User: A phenylalanine on a helix of the BAH domain-containing protein from Rhodosorus marinus lies against the 88-residue minibinder I want to discuss.

The target is: MDTDVGDYVVCSSPEYMGTTGRIVHIERNGSDPCMKLKWYWGFYEILRNIDMTGKPPIEIGELYATTTEKKLPANVTMRKIRITSKDVFDTLPQTGKGTQLFFCRFVCSLSDKKLTEAKEEDLDFEPSPRKRKAEEVDDADDRVHPSTRSGKQ

The starting binder is: QKPYDILYERVKNGGVKPVIKVLIKILEKLLKHMEDDDKDKKIVKQIIKLLKKQLEENVLDEVAVKQAIAFLKSLDVPEEVVAKYIKQ

This is the structural model for those sequences.
């Protein structure tokens, strides 16, 4: 299975079974071949580390973004997955949900043990169609790059 | 060979639903014997709820199931008990 930096993956090796994240670095050469993931947490990591009182229940197919990297051997077996916003996830067919397609609503701060709502700018997955449409409702002729313009309201 | 490895292999090979059923049975049994102030009791209840929802909605969450197996192993449930429910 071909994977590269930027891919979202789930691991299938026994020692890393179910570990999920986005590949941010691959070192194939040298004395310590490795891979680094921007780590995403599943329900077990959340339940063990986060007080969920007052938070929405964990849902099927939900993953939690973190600011932590996880190092793996470069030869760990893994497969590509897709992580979307909740809004996008709900519009997609059921096929593949929970195996190939997951969603993220929250960012987990490991140091604070807190969840905050994920923002489009904090995530590198496809933004909500409603939000993207609002950004493009302005005069559509020769607009500058929408991602870098401050003050666009 | 080892019961937990059998569960992992079944999940890997697409037999996720039977594994969910085994996990629910074991966890419900454990829950009945846990003290009300046991810190893990709340976690067990939440895992059971999530696993049952997967069966009810016929939507599987492979990451959640793999992590439920890891949690069960962390509770030191005797391998012979797990094996009993695997064969069931």
């Amino acid at each position: 299975m071909d994977t590269d930096v930027g891919d979202y993956v789930v691991c299938s090796s026994p020692e890393y079974m179910g570990t999920t994240g986005r590949i941010v670095h691959i070192e194939r050469n040298g004395s310590d071949p490795c891979m680094k993931l921007k780590w995403y947490w599943g329900f077990y990591e959340i339940l063990r580390n986060i007080d969920m009182t007052g938070k929405p229940p964990i849902e099927i197919g939900e993953l939690y973004a973190t600011t932590t990297e996880k190092k793996l051997p470069a030869n760990v077996t893994m497969r590509k997955i897709r992580i979307t916003s909740k809004d996008v996830f709900d519009t997609l067919p059921q096929t593949g949900k929970g195996t190939q397609l997951f969603f993220c609503r929250f960012v987990c701060s490991l140091s604070d043990k807190k969840l905050t709502e994920a923002k489009e700018e904090d995530l590198d997955f496809e933004p909500s169609p409603r939000k993207r449409k609002a950004e493009e409702v302005d005069d559509a002729d020769d607009r500058v790059h929408p991602s870098t313009r401050s003050g666009k309201q | 060979q080892k019961p937990y490895d059998i569960l992992y292999e079944r999940v890997k090979n697409g037999g996720v639903k039977p594994v969910i059923k085994v996990l629910i049975k074991i966890l419900e049994k454990l829950l009945k014997h846990m003290e009300d102030d046991d810190k893990d009791k709340k976690i067990v209840k939440q895992i059971i709820k999530l696993l049952k929802k997967q069966l009810e909605e016929n939507v599987l969450d492979e990451v959640a199931v793999k992590q439920a197996i890891a949690f069960l192993k962390s509770l030191d449930v005797p391998e012979e008990v797990v094996a009993k429910y695997i064969k069931q």

How do we judge changes to it?

Expert: That residue is the target's F43. Each step changes the binder and is compared with the reference, the best design so far. All structures and binding outcomes here are computed, and none is measured.

User: The first step is V to A at position 63, in helix 4. The valine rests on the target's T20, L63 and F102.

Expert: Predicted affinity falls sharply, so the start remains the reference. The binder can no longer be placed with confidence, leaving new contacts unknown. Alanine is probably too small to fill this largely hydrophobic patch.

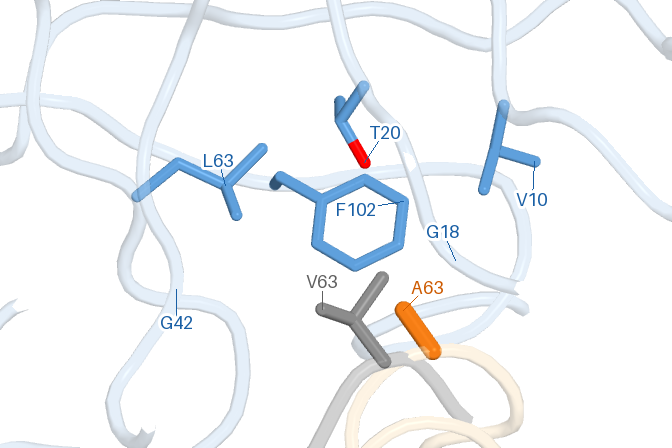
V to A at position 63 near the target's T20, L63 and F102, with the old side chain gray, the new one orange and target residues blue. Each close-up shows one of several predicted models, with close polar atoms joined by dashes; the discussion ignores those that don't recur across predictions.

User: What about K to R at position 66, where the lysine lies against the target's M17 and G18?

Expert: It ranks lower and is dropped. Arginine keeps M17 but exchanges G18 for the target's S12. Its broad, charged tip may sit poorly on the flat surface at the glycine.

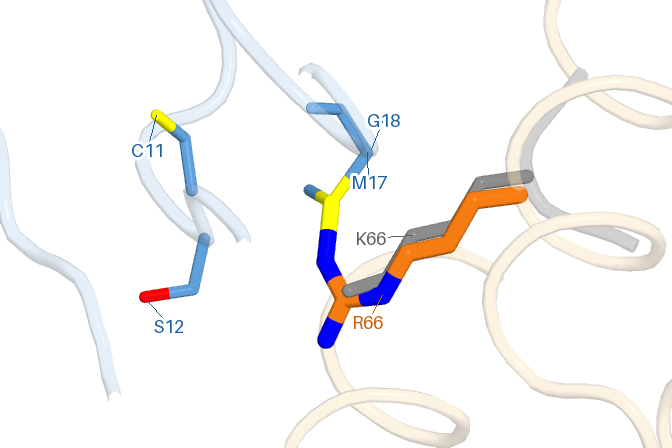
K to R at position 66, beside the target's S12, M17 and G18.

User: Next is K to E at position 12, which has no steady target contact, with K to F at position 66.

Expert: The pair is predicted to strengthen binding and becomes the reference. The glutamate reaches the target's S12 and M17, while the phenylalanine covers M17 and G18. A flat, nonpolar ring plausibly suits that surface, but the credit cannot be divided.

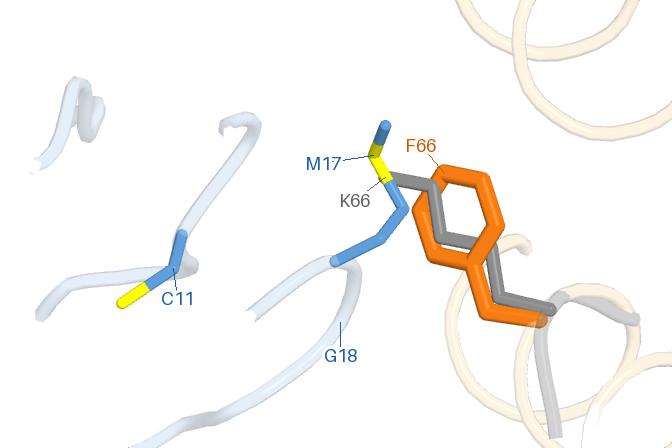
K to F at position 66, with the target's M17 and G18.

User: And A to R at position 64? The alanine sits against the target's F43.

Expert: The predicted effect is strongly negative, so alanine stays. Arginine still touches F43 and hydrogen-bonds to the target's E59 backbone, but binder K53 loses the target's I60, and binder V63 loses the target's L63. The bulky side chain likely displaces its neighbors.

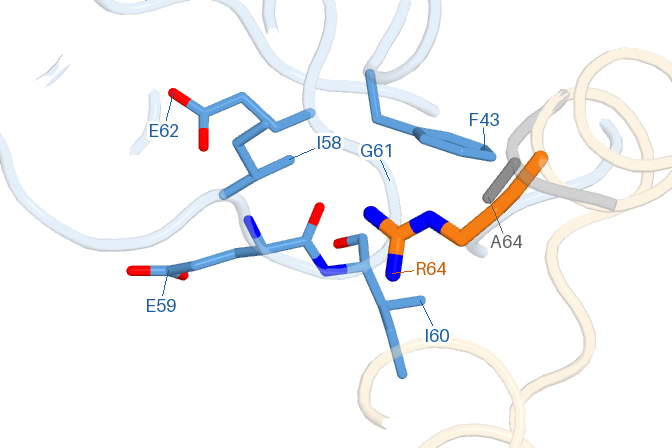
A to R at position 64, near the target's F43, E59 and I60.

User: In helix 3, take Q to M at position 54, where glutamine touches the target's I60.

Expert: This ranks higher and is carried forward. Methionine meets the same isoleucine, presumably offering it a better nonpolar partner than an amide does.

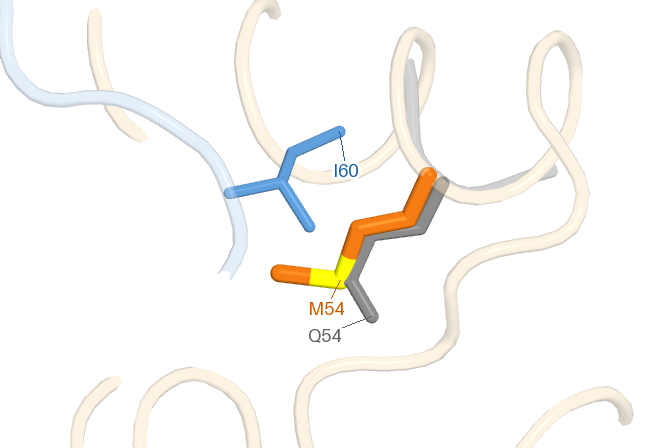
Q to M at position 54, next to the target's I60.

User: How about L to F at position 50? The leucine contacts the target's F43 and I60.

Expert: Predicted affinity rises, and the reference takes the change. The ring keeps both partners and adds the target's I58 and E59, although binder Q67 slips off F43. It appears to fill more of the space between the target's helix and loop.

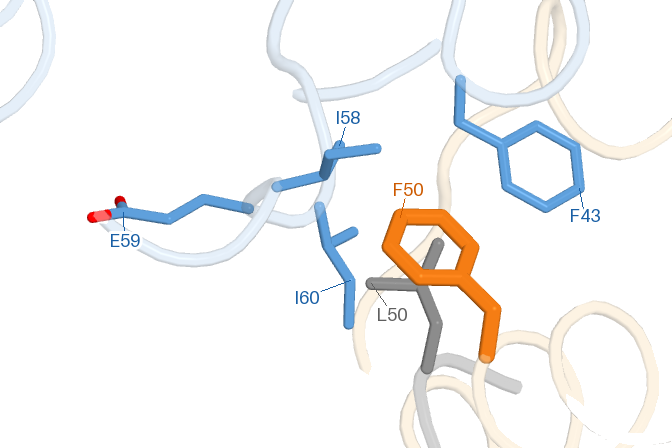
L to F at position 50, among the target's F43, I58, E59 and I60.

User: Now I to M at position 47, which lies on the target's F43 and Y44, with K to M at position 73, which has no lasting contact.

Expert: Predicted binding is essentially unchanged, and neither is kept. Binder M47 touches the same rings and M73 stays free, so methionine seems merely to stand in for isoleucine.

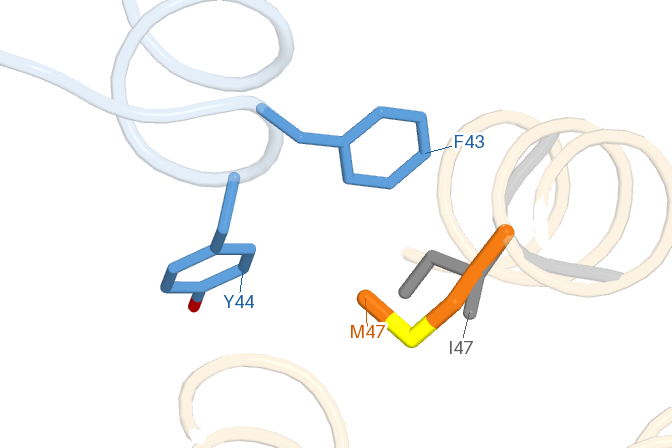
I to M at position 47, with the target's F43 and Y44.

User: Suppose K to M at position 73 comes with S to D at position 74. Neither original residue steadily touches the target.

Expert: The design ranks about level, so the reference stands. The methionine only grazes the target's M17, and the aspartate just brushes its Y44, perhaps too lightly to matter. Binder D40 also loses its salt bridge to the target's R48.

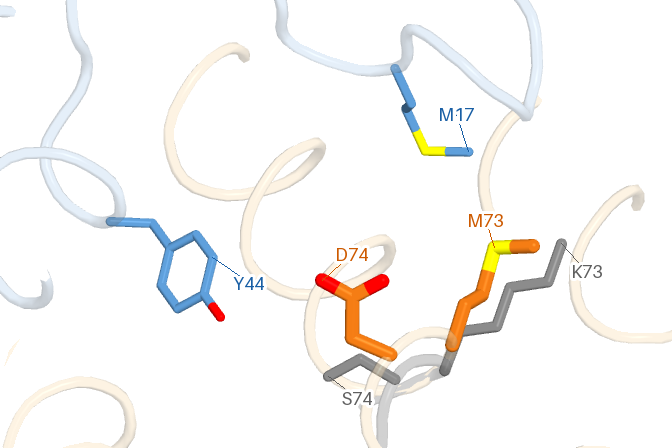
K to M at position 73 and S to D at position 74, with the target's M17 and Y44.

User: What of D to Q at position 40, the partner in that bridge, with F to M at position 71, which leans on the target's Y44?

Expert: The predicted effect is neutral, and both are set aside. Glutamine makes no steady contact, methionine keeps Y44, and binder S74 gains a hydrogen bond to it. Neither the bridge nor the ring looks essential, though gains and losses could cancel.

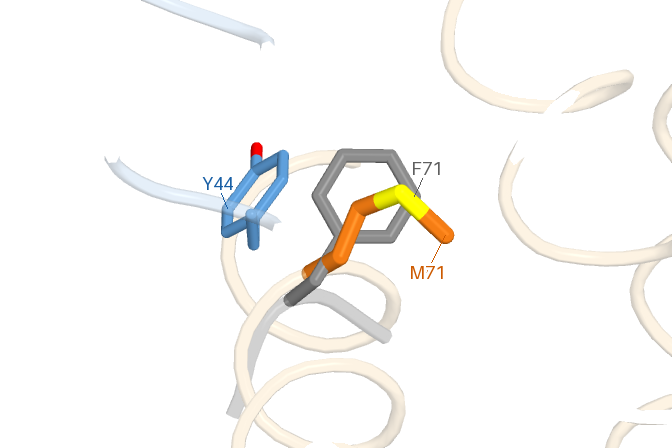
F to M at position 71, beside the target's Y44.

User: Then E to G at position 12 and D to T at position 61. The glutamate hydrogen-bonds to the target's S12, and the aspartate, in a loop, to the target's G61 backbone.

Expert: Together they are predicted to weaken binding greatly and are discarded. Glycine loses contact, and threonine lies against the target's G98 and F102 without the G61 bond. Binder V63 also loses the target's L63. Lost contacts or a glycine-loosened helix 1 could be responsible, but neither change is isolated.

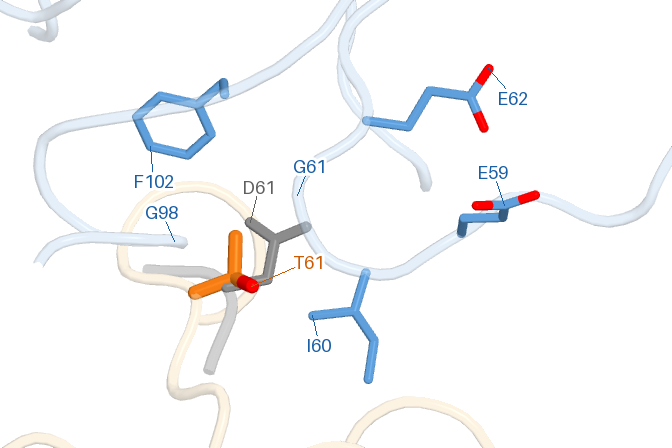
D to T at position 61, near the target's G61, G98 and F102.

User: Consider K to R at position 53, which touches the target's I60, with F to N at position 71, on the target's Y44.

Expert: Predicted affinity holds steady, as does the reference. Both keep their partners, with arginine adding a hydrogen bond to the target's I58 backbone and asparagine one to Y44. Such bonds may only replace ones made with water.

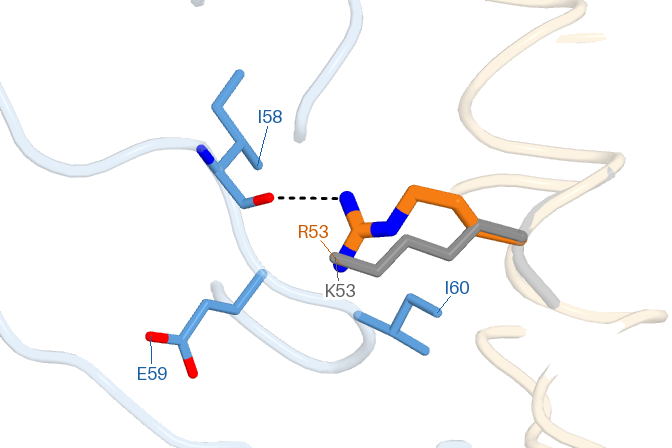
K to R at position 53, alongside the target's I58, E59 and I60.

User: What happens with F to A at position 71, again on the target's Y44, plus S to D at position 74, which lacks a steady partner?

Expert: The predicted effect is positive, making this the reference. Alanine still touches Y44, and the aspartate now rests against it and hydrogen-bonds to it. Binder Q67 moves a backbone hydrogen bond from the target's F43 to E45. Since the aspartate barely reaches Y44 when F71 is present, removing the ring may give it room, though alanine is never tested alone.

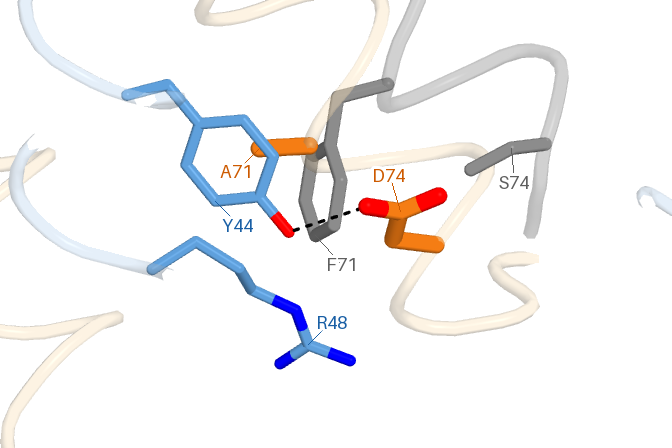
F to A at position 71 and S to D at position 74, with the target's Y44 and R48.

User: And A to T at position 64, where alanine meets the target's F43?

Expert: That ranks lower and is not kept. Threonine retains F43, but binder I43 loses the target's L47, and binder Q67's backbone bond shifts back. Even modest added bulk seems to disturb the fit with these neighbors.

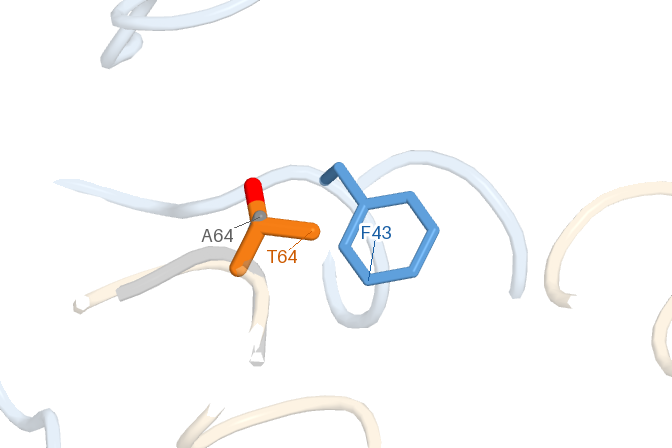
A to T at position 64, against the target's F43.

User: Take K to E at position 17 and V to I at position 81, in helices 2 and 5. Neither has a steady target contact.

Expert: Predicted binding stays much the same, and the reference is retained. The new side chains also stay off the target, which probably explains it.

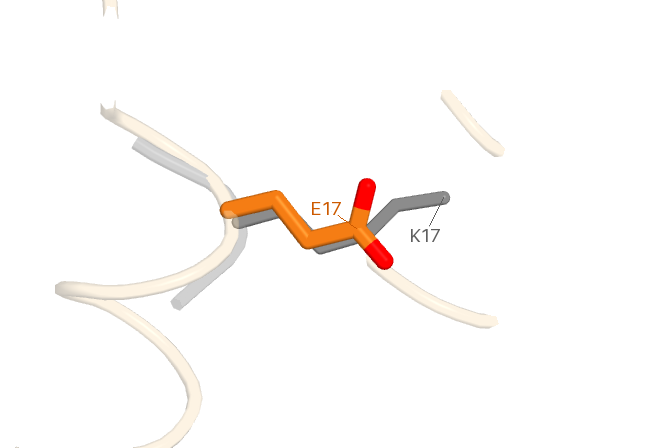
K to E at position 17, with no target residue near enough to draw.

User: What about D to P at position 61, which bonds to the target's G61 backbone, with A to T at position 64, on its F43?

Expert: The pair ranks about even with the reference and is not adopted. Proline gives up the hydrogen bond and nestles against the target's I60 and G98, while threonine keeps F43. Because threonine alone ranks lower, proline seems to compensate, perhaps by reshaping the loop.

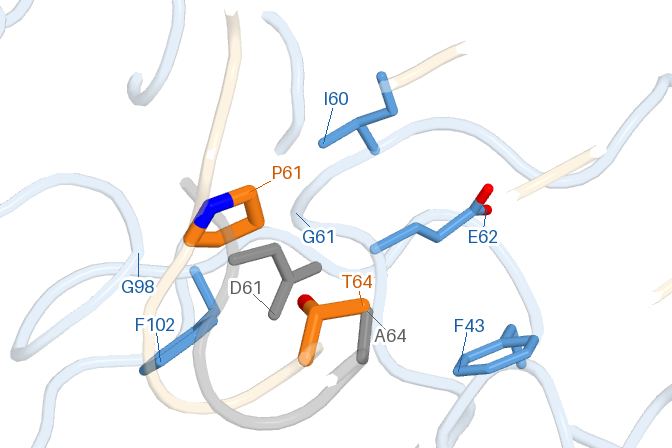
D to P at position 61 and A to T at position 64, near the target's F43, I60 and G98.

User: Which design comes out best overall?

Expert: The one from step 12, carrying E12, F50, M54, F66, A71 and D74. It ranks far higher than the start, with a confidently predicted interface.

Its sequence is: QKPYDILYERVENGGVKPVIKVLIKILEKLLKHMEDDDKDKKIVKQIIKFLKKMLEENVLDEVAVFQAIAALKDLDVPEEVVAKYIKQ

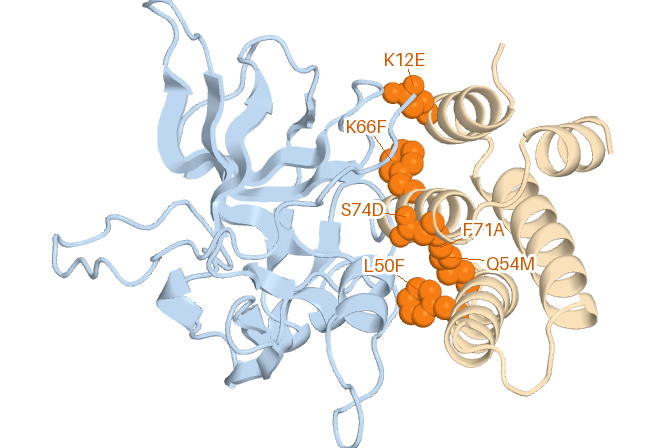
The final complex, target pale blue and binder pale orange, with side chains that differ from the start as orange spheres.

User: So what does this target want from a binder?

Expert: The predictions favor nonpolar cover for the target's F43 and I60, with an aromatic ring at binder position 50, methionine at 54 and a small alanine at 64. They favor valine over alanine at 63, against the target's L63 and F102. Phenylalanine at 66 with glutamate at 12 suits the target's M17 region, and alanine at 71 with aspartate at 74 suits its Y44, each supported only as a pair.

Binder E62 forms a salt bridge with the target's R79, and binder Q67 hydrogen-bonds around Y44 and E45, but neither is varied, so their importance is untested.

The predictions argue against shrinking 63, enlarging 64 on its own, placing arginine at 66, or combining glycine at 12 with threonine at 61. Extra hydrogen bonds do not by themselves ensure higher predicted affinity, especially when a side chain appears to crowd its neighbors.